# Shaping a nanobody for a putative quinol monooxygenase

How should a binder cover a surface that mixes greasy side chains, charged groups and polar backbone? Burying hydrocarbon is generally favourable, but polar atoms stripped of water need new partners. This site on a putative quinol monooxygenase from Sphingomonadaceae poses that problem across helices, strands and loops.

Target sequence: MPDLQHGSIATLIEFTVDVARLDEFLAYMAEVAPGTRSFAGNLGFWTYADPENPAHVVHHVAWDSLASQLRYMEWRESTGVFDMIRSFIIEGPQLTYWQLTDIY

Starting nanobody: QVQLQESGGGLVQAGGSLRLSCAVSGISVSTSVMYWYRQAPGKQRELVAIIQTDGRTIYADSAKGRFTISRDNTKNTVYLQMDNLKPEDTAVYYCNALINFRSYWGQGTQVTVSS

Predicted starting complex, target first:
């Protein structure tokens, strides 16, 4: 098996946004997501939605290291982006860490 | 009001052990991602350990095999058991809670490991 970047990690973040504000949330994410993709150590950012409930989402963010992810979290809190994201959420968020092991 | 209070630091000889506690009020430790960080003089703060909401743990390389993070939901307290301590473990240790994308920090507890 190829050895994918030792120490690379992903976060999975599951939450539900207020359905009445879903379009506003998506527009806001389109504005801020490029900052996530360009942040040092980001390897990717994918978003998913429940096909039966588009307001119920998972964000999958890949990082070259846990340290990069932690610096990213501090940055977003300091800029107020997380204040805005919190304002959309009605359930969650639930954040979990996963190690990247292989790509097939 | 979320408050985190670390305790259990002190002076210990190399090879010794300490158990740090982080007493939490205002939120439940069972619904938060809980972290231990440390900061040595003149160095940047660094992660030591994580306990996730599902109970899984992650350790920095410097802590793996020597330190254990755990929590007691009935006491709303997170612990860091530190074994086989080395002088390079000398630092102020901080606990940190992440809930709803917001971080809360304790004031820290000093750990000093003498040779």
């Amino acid at each position: 098996m190829p050895d994918l970047q030792h120490g690379s990690i992903a976060t999975l973040i599951e939450f539900t946004v207020d359905v009445a504000r879903l379009d506003e949330f998506l527009a806001y994410m389109a504005e801020v997501a490029p900052g996530t993709r360009s942040f040092a150590g980001n390897l990717g950012f994918w978003t998913y939605a429940d096909p039966e409930n588009p307001a119920h989402v998972v964000h999958h963010v890949a990082w070259d290291s846990l340290a990069s992810q932690l610096r990213y979290m501090e940055w977003r809190e300091s800029t107020g982006v997380f204040d805005m994201i919190r304002s959309f959420i009605i359930e969650g968020p639930q954040l979990t860490y996963w190690q990247l092991t292989d790509i097939y | 009001q979320v408050q985190l209070q670390e305790s259990g630091g002190g002076l210990v000889q190399a090879g010794g052990s300490l158990r740090l506690s982080c007493a939490v009020s205002g939120i439940s430790v069972s619904t938060s991602v809980m972290y231990w960080y440390r900061q040595a003089p003149g160095k940047q703060r660094e992660l030591v350990a994580i306990i996730q909401t599902d109970g899984r743990t992650i350790y920095a390389d410097s802590a793996k095999g020597r330190f254990t993070i755990s929590r007691d939901n009935t006491k709303n307290t997170v612990y860091l058991q530190m074994d086989n301590l080395k002088p390079e473990d000398t630092a102020v240790y901080y606990c940190n809670a992440l809930i709803n994308f917001r971080s809360y920090w304790g004031q820290g507890t000093q750990v000093t490991v003498s040779s």

All structures and outcomes here are computed predictions, and real binding may differ. Residues are numbered sequentially along each chain, without an antibody numbering scheme. Each mutant is built on and compared with the working design, the best so far, which is initially the starting nanobody.

## Mutant 1

What is the impact of V33F/S103F on binding strength?

Result: Predicted binding strength decreases. Binder Val33 only grazes target Leu95 and Tyr97, whereas Phe33 presses against both and Thr96. Binder Phe103 reaches target Met73, where serine had no lasting contact. These added contacts do not explain the loss, and neither swap is kept.

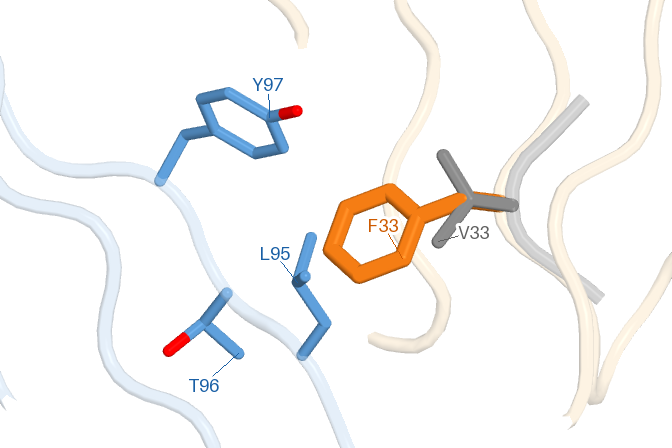
V33F beside target Leu95, Thr96 and Tyr97, with the old side chain gray, the new one orange and target residues blue. Each close-up shows one of several predicted models, with close polar atoms joined by dashes; the text counts only contacts that most of the models share.

## Mutant 2

How does binding shift, if at all, with D54L?

Result: It is predicted to shift downward. Binder Asp54 brushes target Thr96, while leucine finds no stable partner. The swap may leave a greasy group exposed where a polar one is more comfortable.

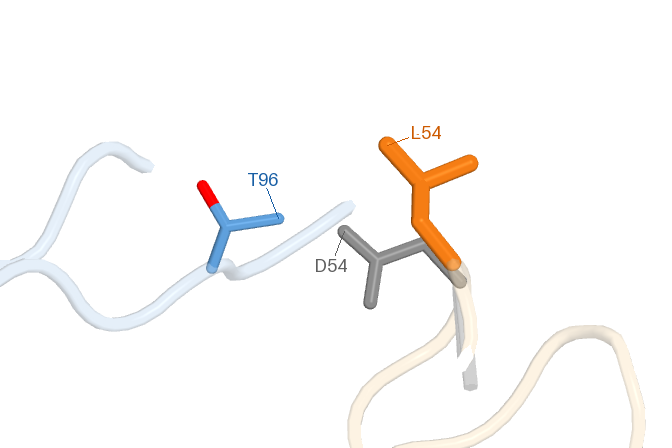
D54L beside target Thr96.

## Mutant 3

Does R56V reduce how well the binder holds the target?

Result: Yes, the modelled hold is reduced. Binder Arg56 hydrogen-bonds to the backbone of target Tyr97 and lies against Trp98. Valine does neither, presumably because it is short and has no side-chain donor. A new contact between binder Ile58 and target Leu4 does not compensate.

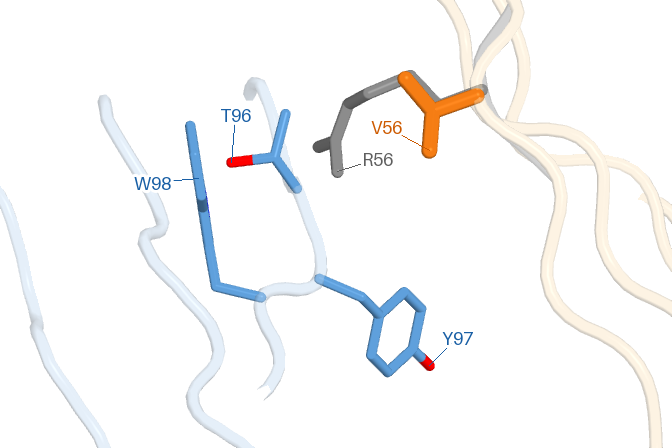
R56V with target Thr96, Tyr97 and Trp98.

## Mutant 4

Is the T53L mutant predicted to bind more strongly?

Result: No, it appears comparable. Binder Thr53 hydrogen-bonds to target Gln94, and leucine rests against that residue instead. The trade seems roughly even, and threonine stays.

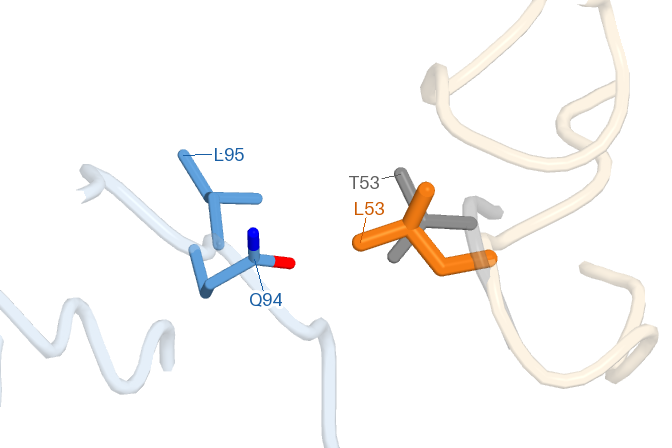
T53L near target Gln94 and Leu95.

## Mutant 5

Could N100D give the binder a tighter hold?

Result: Yes, a tighter hold is predicted, and N100D enters the working design. Binder Asp100 keeps asparagine's backbone hydrogen bond to target Arg86 and its contact with Pro93, although it no longer packs against Arg86. A negative charge near that arginine plausibly helps, but no salt bridge appears.

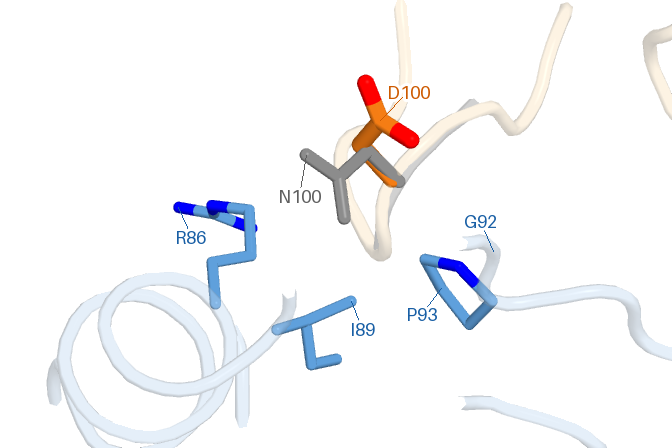
N100D among target Arg86, Ile89, Gly92 and Pro93.

## Mutant 6

Does V33L/R56K favour or disfavour binding?

Result: It strongly disfavours predicted binding. Binder Leu33 meets target Leu95 more fully than valine does, but Lys56 loses arginine's contacts with target Tyr97 and Trp98. Binder Ile50 also leaves target Leu66, while binder Ile58 and Asp61 engage the target's N-terminal stretch. The interface may have shifted, and neither swap can be blamed alone.

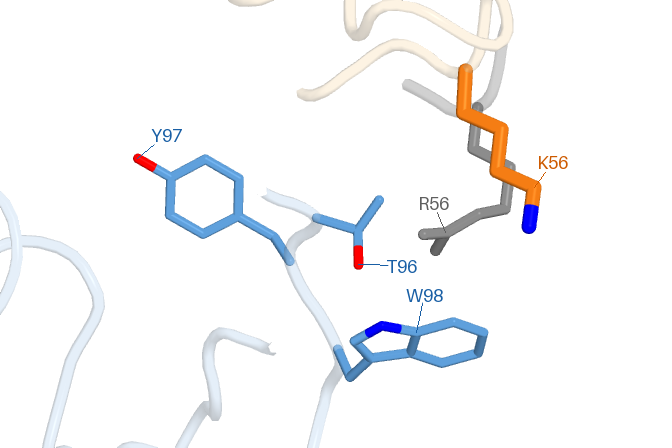
R56K with target Thr96, Tyr97 and Trp98.

## Mutant 7

What does I99A do to binding strength?

Result: Computed binding strength is essentially unaffected, and Ile99 stays. Neither side chain at binder position 99 consistently touches the target, which probably explains the tolerance. Changes elsewhere, including binder Asp100 slipping off target Pro93, have little net effect.

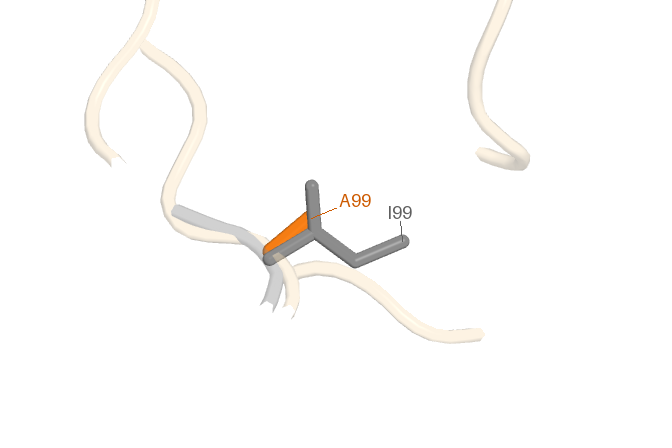
I99A, with no target residue close enough to draw.

## Mutant 8

Which way, if any, does binding shift with Q52K/R56K/I58T/L98V?

Result: It shifts sharply downward in the prediction. In the working design, binder Gln52, Arg56 and Ile58 all engage target Tyr97, and binder Leu98 touches target Met73. The mutant cannot be placed reliably, so its contacts are unknown. Disturbing several partners of Tyr97 at once is one possible cause.

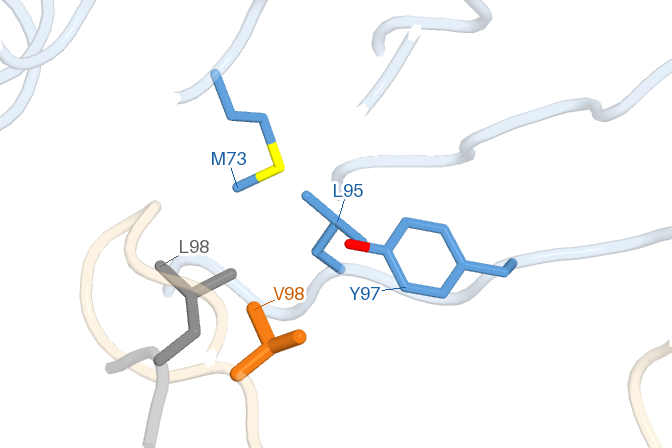
L98V near target Met73, Leu95 and Tyr97.

## Mutant 9

Does Y35V reduce the binder's hold?

Result: Yes, the predicted hold is reduced. Binder Tyr35 both hydrogen-bonds to and leans on target Tyr97. Valine, lacking the ring and hydroxyl, apparently cannot span the gap. Binder Val33 and Leu98 gain contacts along the target strand, but binder Leu47 loses target Leu70 and binder Phe101 loses target Ile85.

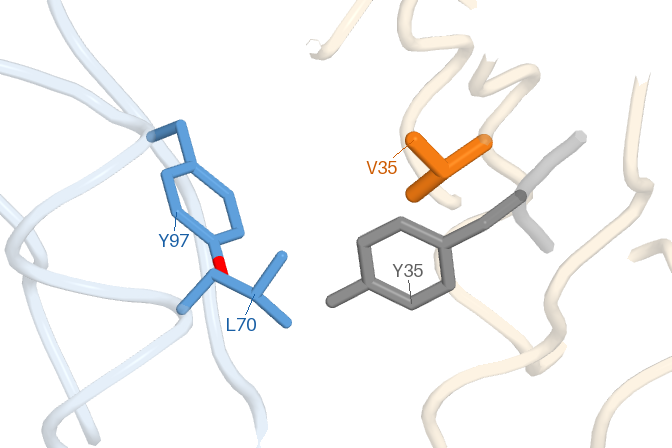
Y35V with target Leu70 and Tyr97.

## Mutant 10

Is the Q52D/L98F mutant predicted to bind more strongly?

Result: Yes, it appears to, and both swaps join the working design. Where binder Leu98 packs only against target Met73, Phe98 also reaches Phe82 and Leu95, suggesting that a broad ring fills this hydrophobic patch better. Binder Asp52 retains glutamine's hydrogen bond to the target Tyr97 backbone, while its packing moves from Tyr97 to Thr96.

Nearby, binder Thr53 gains hydrogen bonding to the backbone of target Leu95, and binder Val33 settles against that leucine. Binder Arg56 and Phe101 give up their hydrogen bonds to target Tyr97 and Arg86, respectively. The credit belongs to the pair, since neither swap is tested alone.

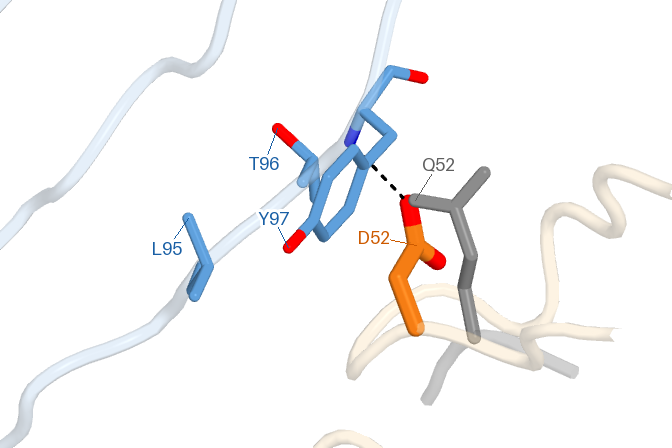
Q52D beside target Leu95, Thr96 and Tyr97.

## Mutant 11

Could D54N tighten the hold on the target?

Result: No, a looser hold is expected. Binder Asp54 now hydrogen-bonds to target Gln94 and rests on Thr96, and asparagine keeps only the Thr96 contact. The side chains are similar in size, and leucine also loses here, so the carboxylate itself seems useful.

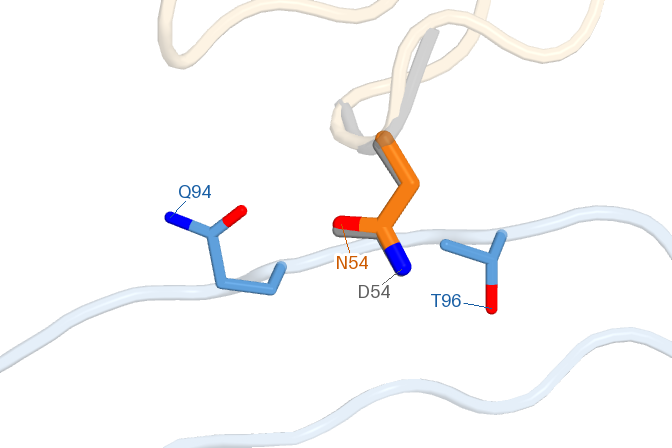
D54N with target Gln94 and Thr96.

## Mutant 12

Does I50S/T53V/F101M/R102L favour or disfavour binding?

Result: It heavily disfavours modelled binding, and no trustworthy arrangement of the complex emerges. Beforehand, binder Ile50 bridges target Leu66 and Tyr97, binder Thr53 bonds to target Leu95, binder Phe101 sits among hydrophobic side chains, and binder Arg102 lies against target Arg86. Several supports change together, so their costs cannot be separated.

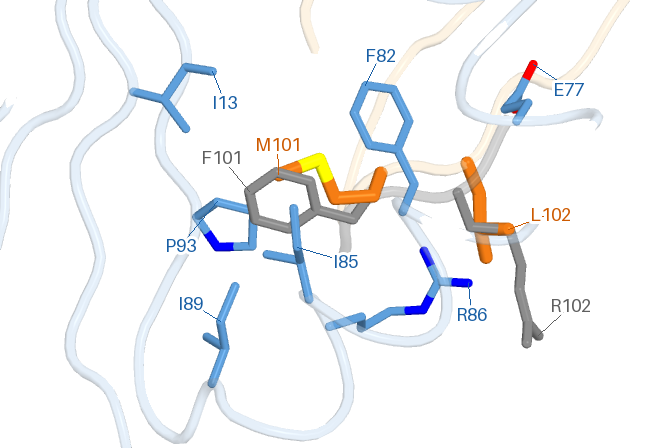
F101M/R102L with target residues including Phe82, Ile85, Arg86 and Ile89.

## Mutant 13

What is the impact of T53L/R56K on binding strength?

Result: Predicted binding strength falls steeply. Binder Leu53 touches target Gln94 and Leu95 but loses threonine's hydrogen bonding to the Leu95 backbone. Binder Lys56 merely skims target Trp98 and its neighbours, where arginine packs against the ring. T53L is neutral in mutant 4, before the Leu95 bonding appears, so threonine may matter more now, though R56K could contribute.

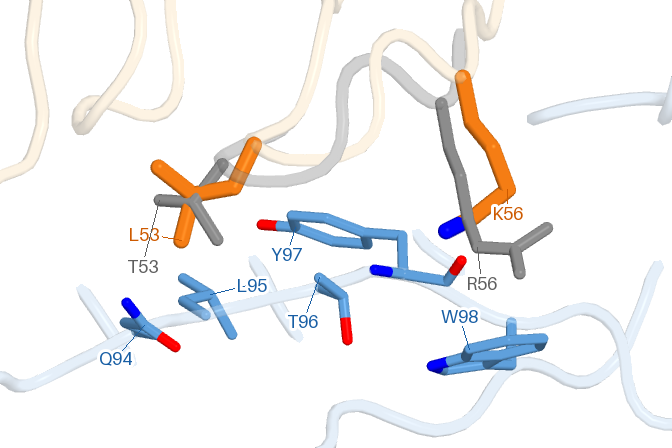
T53L/R56K along target Gln94 to Trp98.

## Mutant 14

How does binding shift, if at all, with F101I?

Result: Computed binding shifts far downward. Binder Phe101 nestles among target Phe15, Phe82, Ile85, Ile89 and Pro93, whereas isoleucine misses Phe15 and Ile85. Hydrophobicity alone seems insufficient: this pocket probably needs the reach and flat face of the ring.

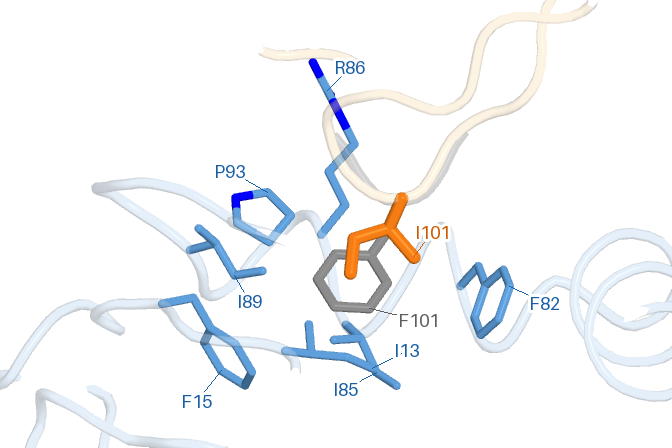
F101I amid target residues including Phe15, Phe82, Ile85, Ile89 and Pro93.

## Mutant 15

Does D54E/R56A/F98S/D100Y reduce how well the binder holds on?

Result: Yes, the expected hold is greatly reduced. In the working design, binder Asp54 and Arg56 line the target strand, binder Phe98 covers the patch around target Met73, and binder Asp100 makes only glancing contact. The mutant's placement is too uncertain to read. Removing the large side chains at 56 and 98 is a plausible but unisolated cause.

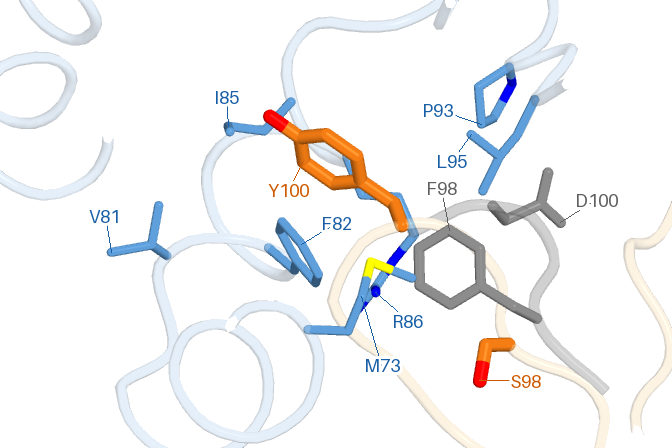
F98S/D100Y laid onto the earlier design's pose, near target Met73, Phe82, Arg86, Pro93 and Leu95.

## Mutant 16

Is the T31E/R56K/R102Q/S103F mutant predicted to bind more strongly?

Result: Yes, it appears to, and all four swaps are carried forward. Binder Gln102 still lies against target Arg86 but removes arginine's like charge. Binder Phe103 packs against target Met73 and Glu77, where serine only grazes Glu77. Binder Lys56 preserves the contact with target Trp98, and binder Glu31, like threonine, scarcely meets target Pro93.

Reduced repulsion and added packing are reasonable explanations, but no swap is isolated. R56K and S103F also occur in losing mutants, so their value may depend on their surroundings.

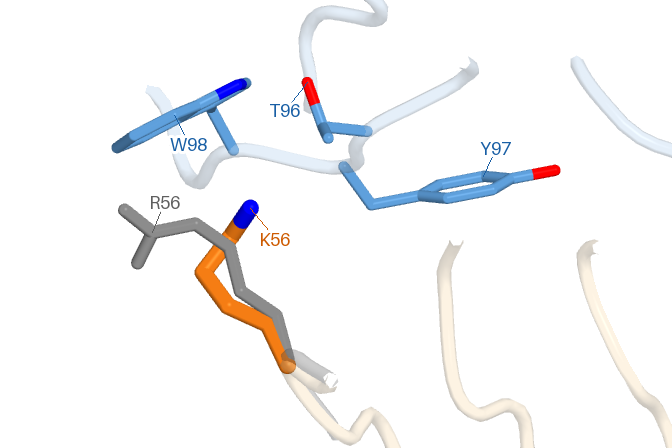
R56K beside target Thr96, Tyr97 and Trp98.

## Mutant 17

Could V33I/K56R/I58L/Q102R give a tighter hold?

Result: No, the modelled hold is much looser. Binder Arg102 returns a positive charge to the vicinity of target Arg86, which may be costly. The other contacts explain little: binder Ile33 adds target Tyr97 to its Leu95 contact, while binder Arg56 and Leu58 keep their predecessors' partners, target Trp98 and Tyr97.

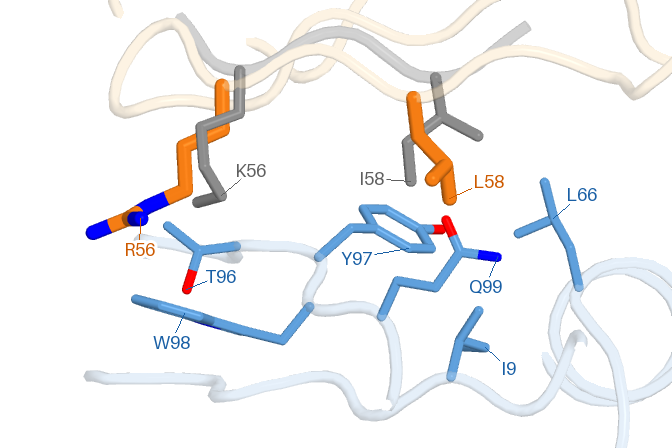
K56R/I58L with target residues including Leu66, Tyr97 and Trp98.

## Mutant 18

Does V33F/K56R favour or disfavour binding?

Result: It strongly disfavours predicted binding. Binder Phe33 trades valine's contact with target Leu95 for Tyr97, while binder Arg56 stays on target Trp98. Binder Tyr35 loses its hydrogen bond to target Tyr97, and binder Thr53 loses its backbone pairing with target Leu95. A salt bridge from binder Arg45 to target Glu74 does not compensate. The bulky ring may wedge the surfaces apart, though K56R could share the blame.

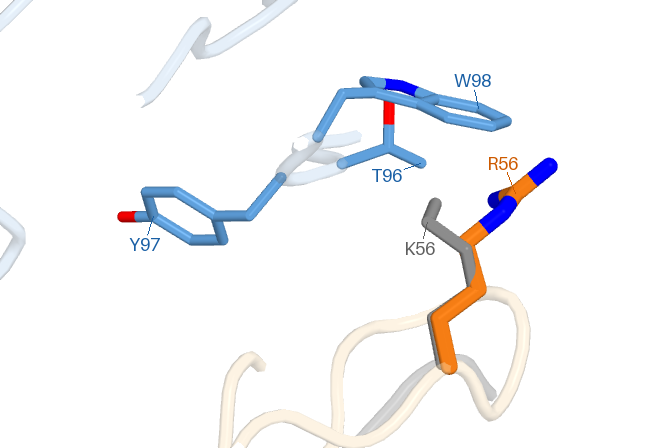
K56R near target Thr96, Tyr97 and Trp98.

## What this target wants

The best design overall is mutant 16, carrying T31E/Q52D/R56K/L98F/N100D/R102Q/S103F. It is predicted to bind far better than the starting nanobody, with a confidently modelled interface.

Final sequence: QVQLQESGGGLVQAGGSLRLSCAVSGISVSESVMYWYRQAPGKQRELVAIIDTDGKTIYADSAKGRFTISRDNTKNTVYLQMDNLKPEDTAVYYCNAFIDFQFYWGQGTQVTVSS

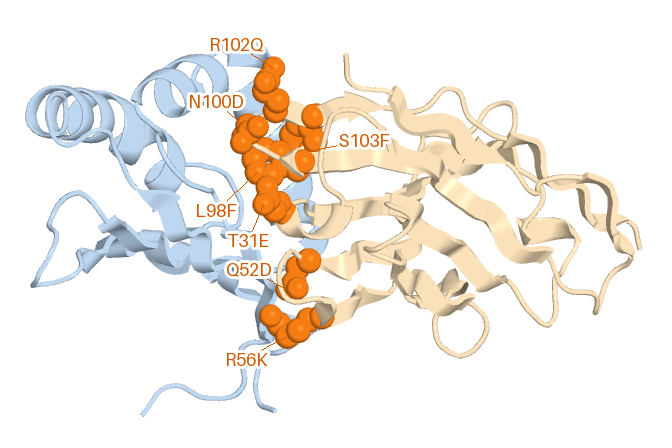
The final complex, with the target pale blue, the binder pale orange and side chains that differ from the start as orange spheres.

The predictions favour aromatic rings in the binder's CDR3 loop. Phe101 has the clearest support, filling the pocket around target Phe15 and Ile85, while binder Phe98 and Phe103, each adopted with other swaps, cover target Met73. Near target Arg86, they favour aspartate at binder position 100 and, less certainly, neutral glutamine at 102.

Along the target strand from Gln94 to Trp98, they favour polar binder residues: Tyr35, Asp52 and Thr53 for hydrogen bonds, aspartate at 54, and a long side chain at 56, lysine in the best design. Binder Leu47, Ile50 and Ile58 supply hydrophobic packing around target Leu66, Leu70 and Tyr97.

The predictions argue against shrinking binder positions 35, 56 or 101, or removing the charge at 54. Binder Val33 also seems best left small, since every mutant enlarging it loses, although always alongside other swaps.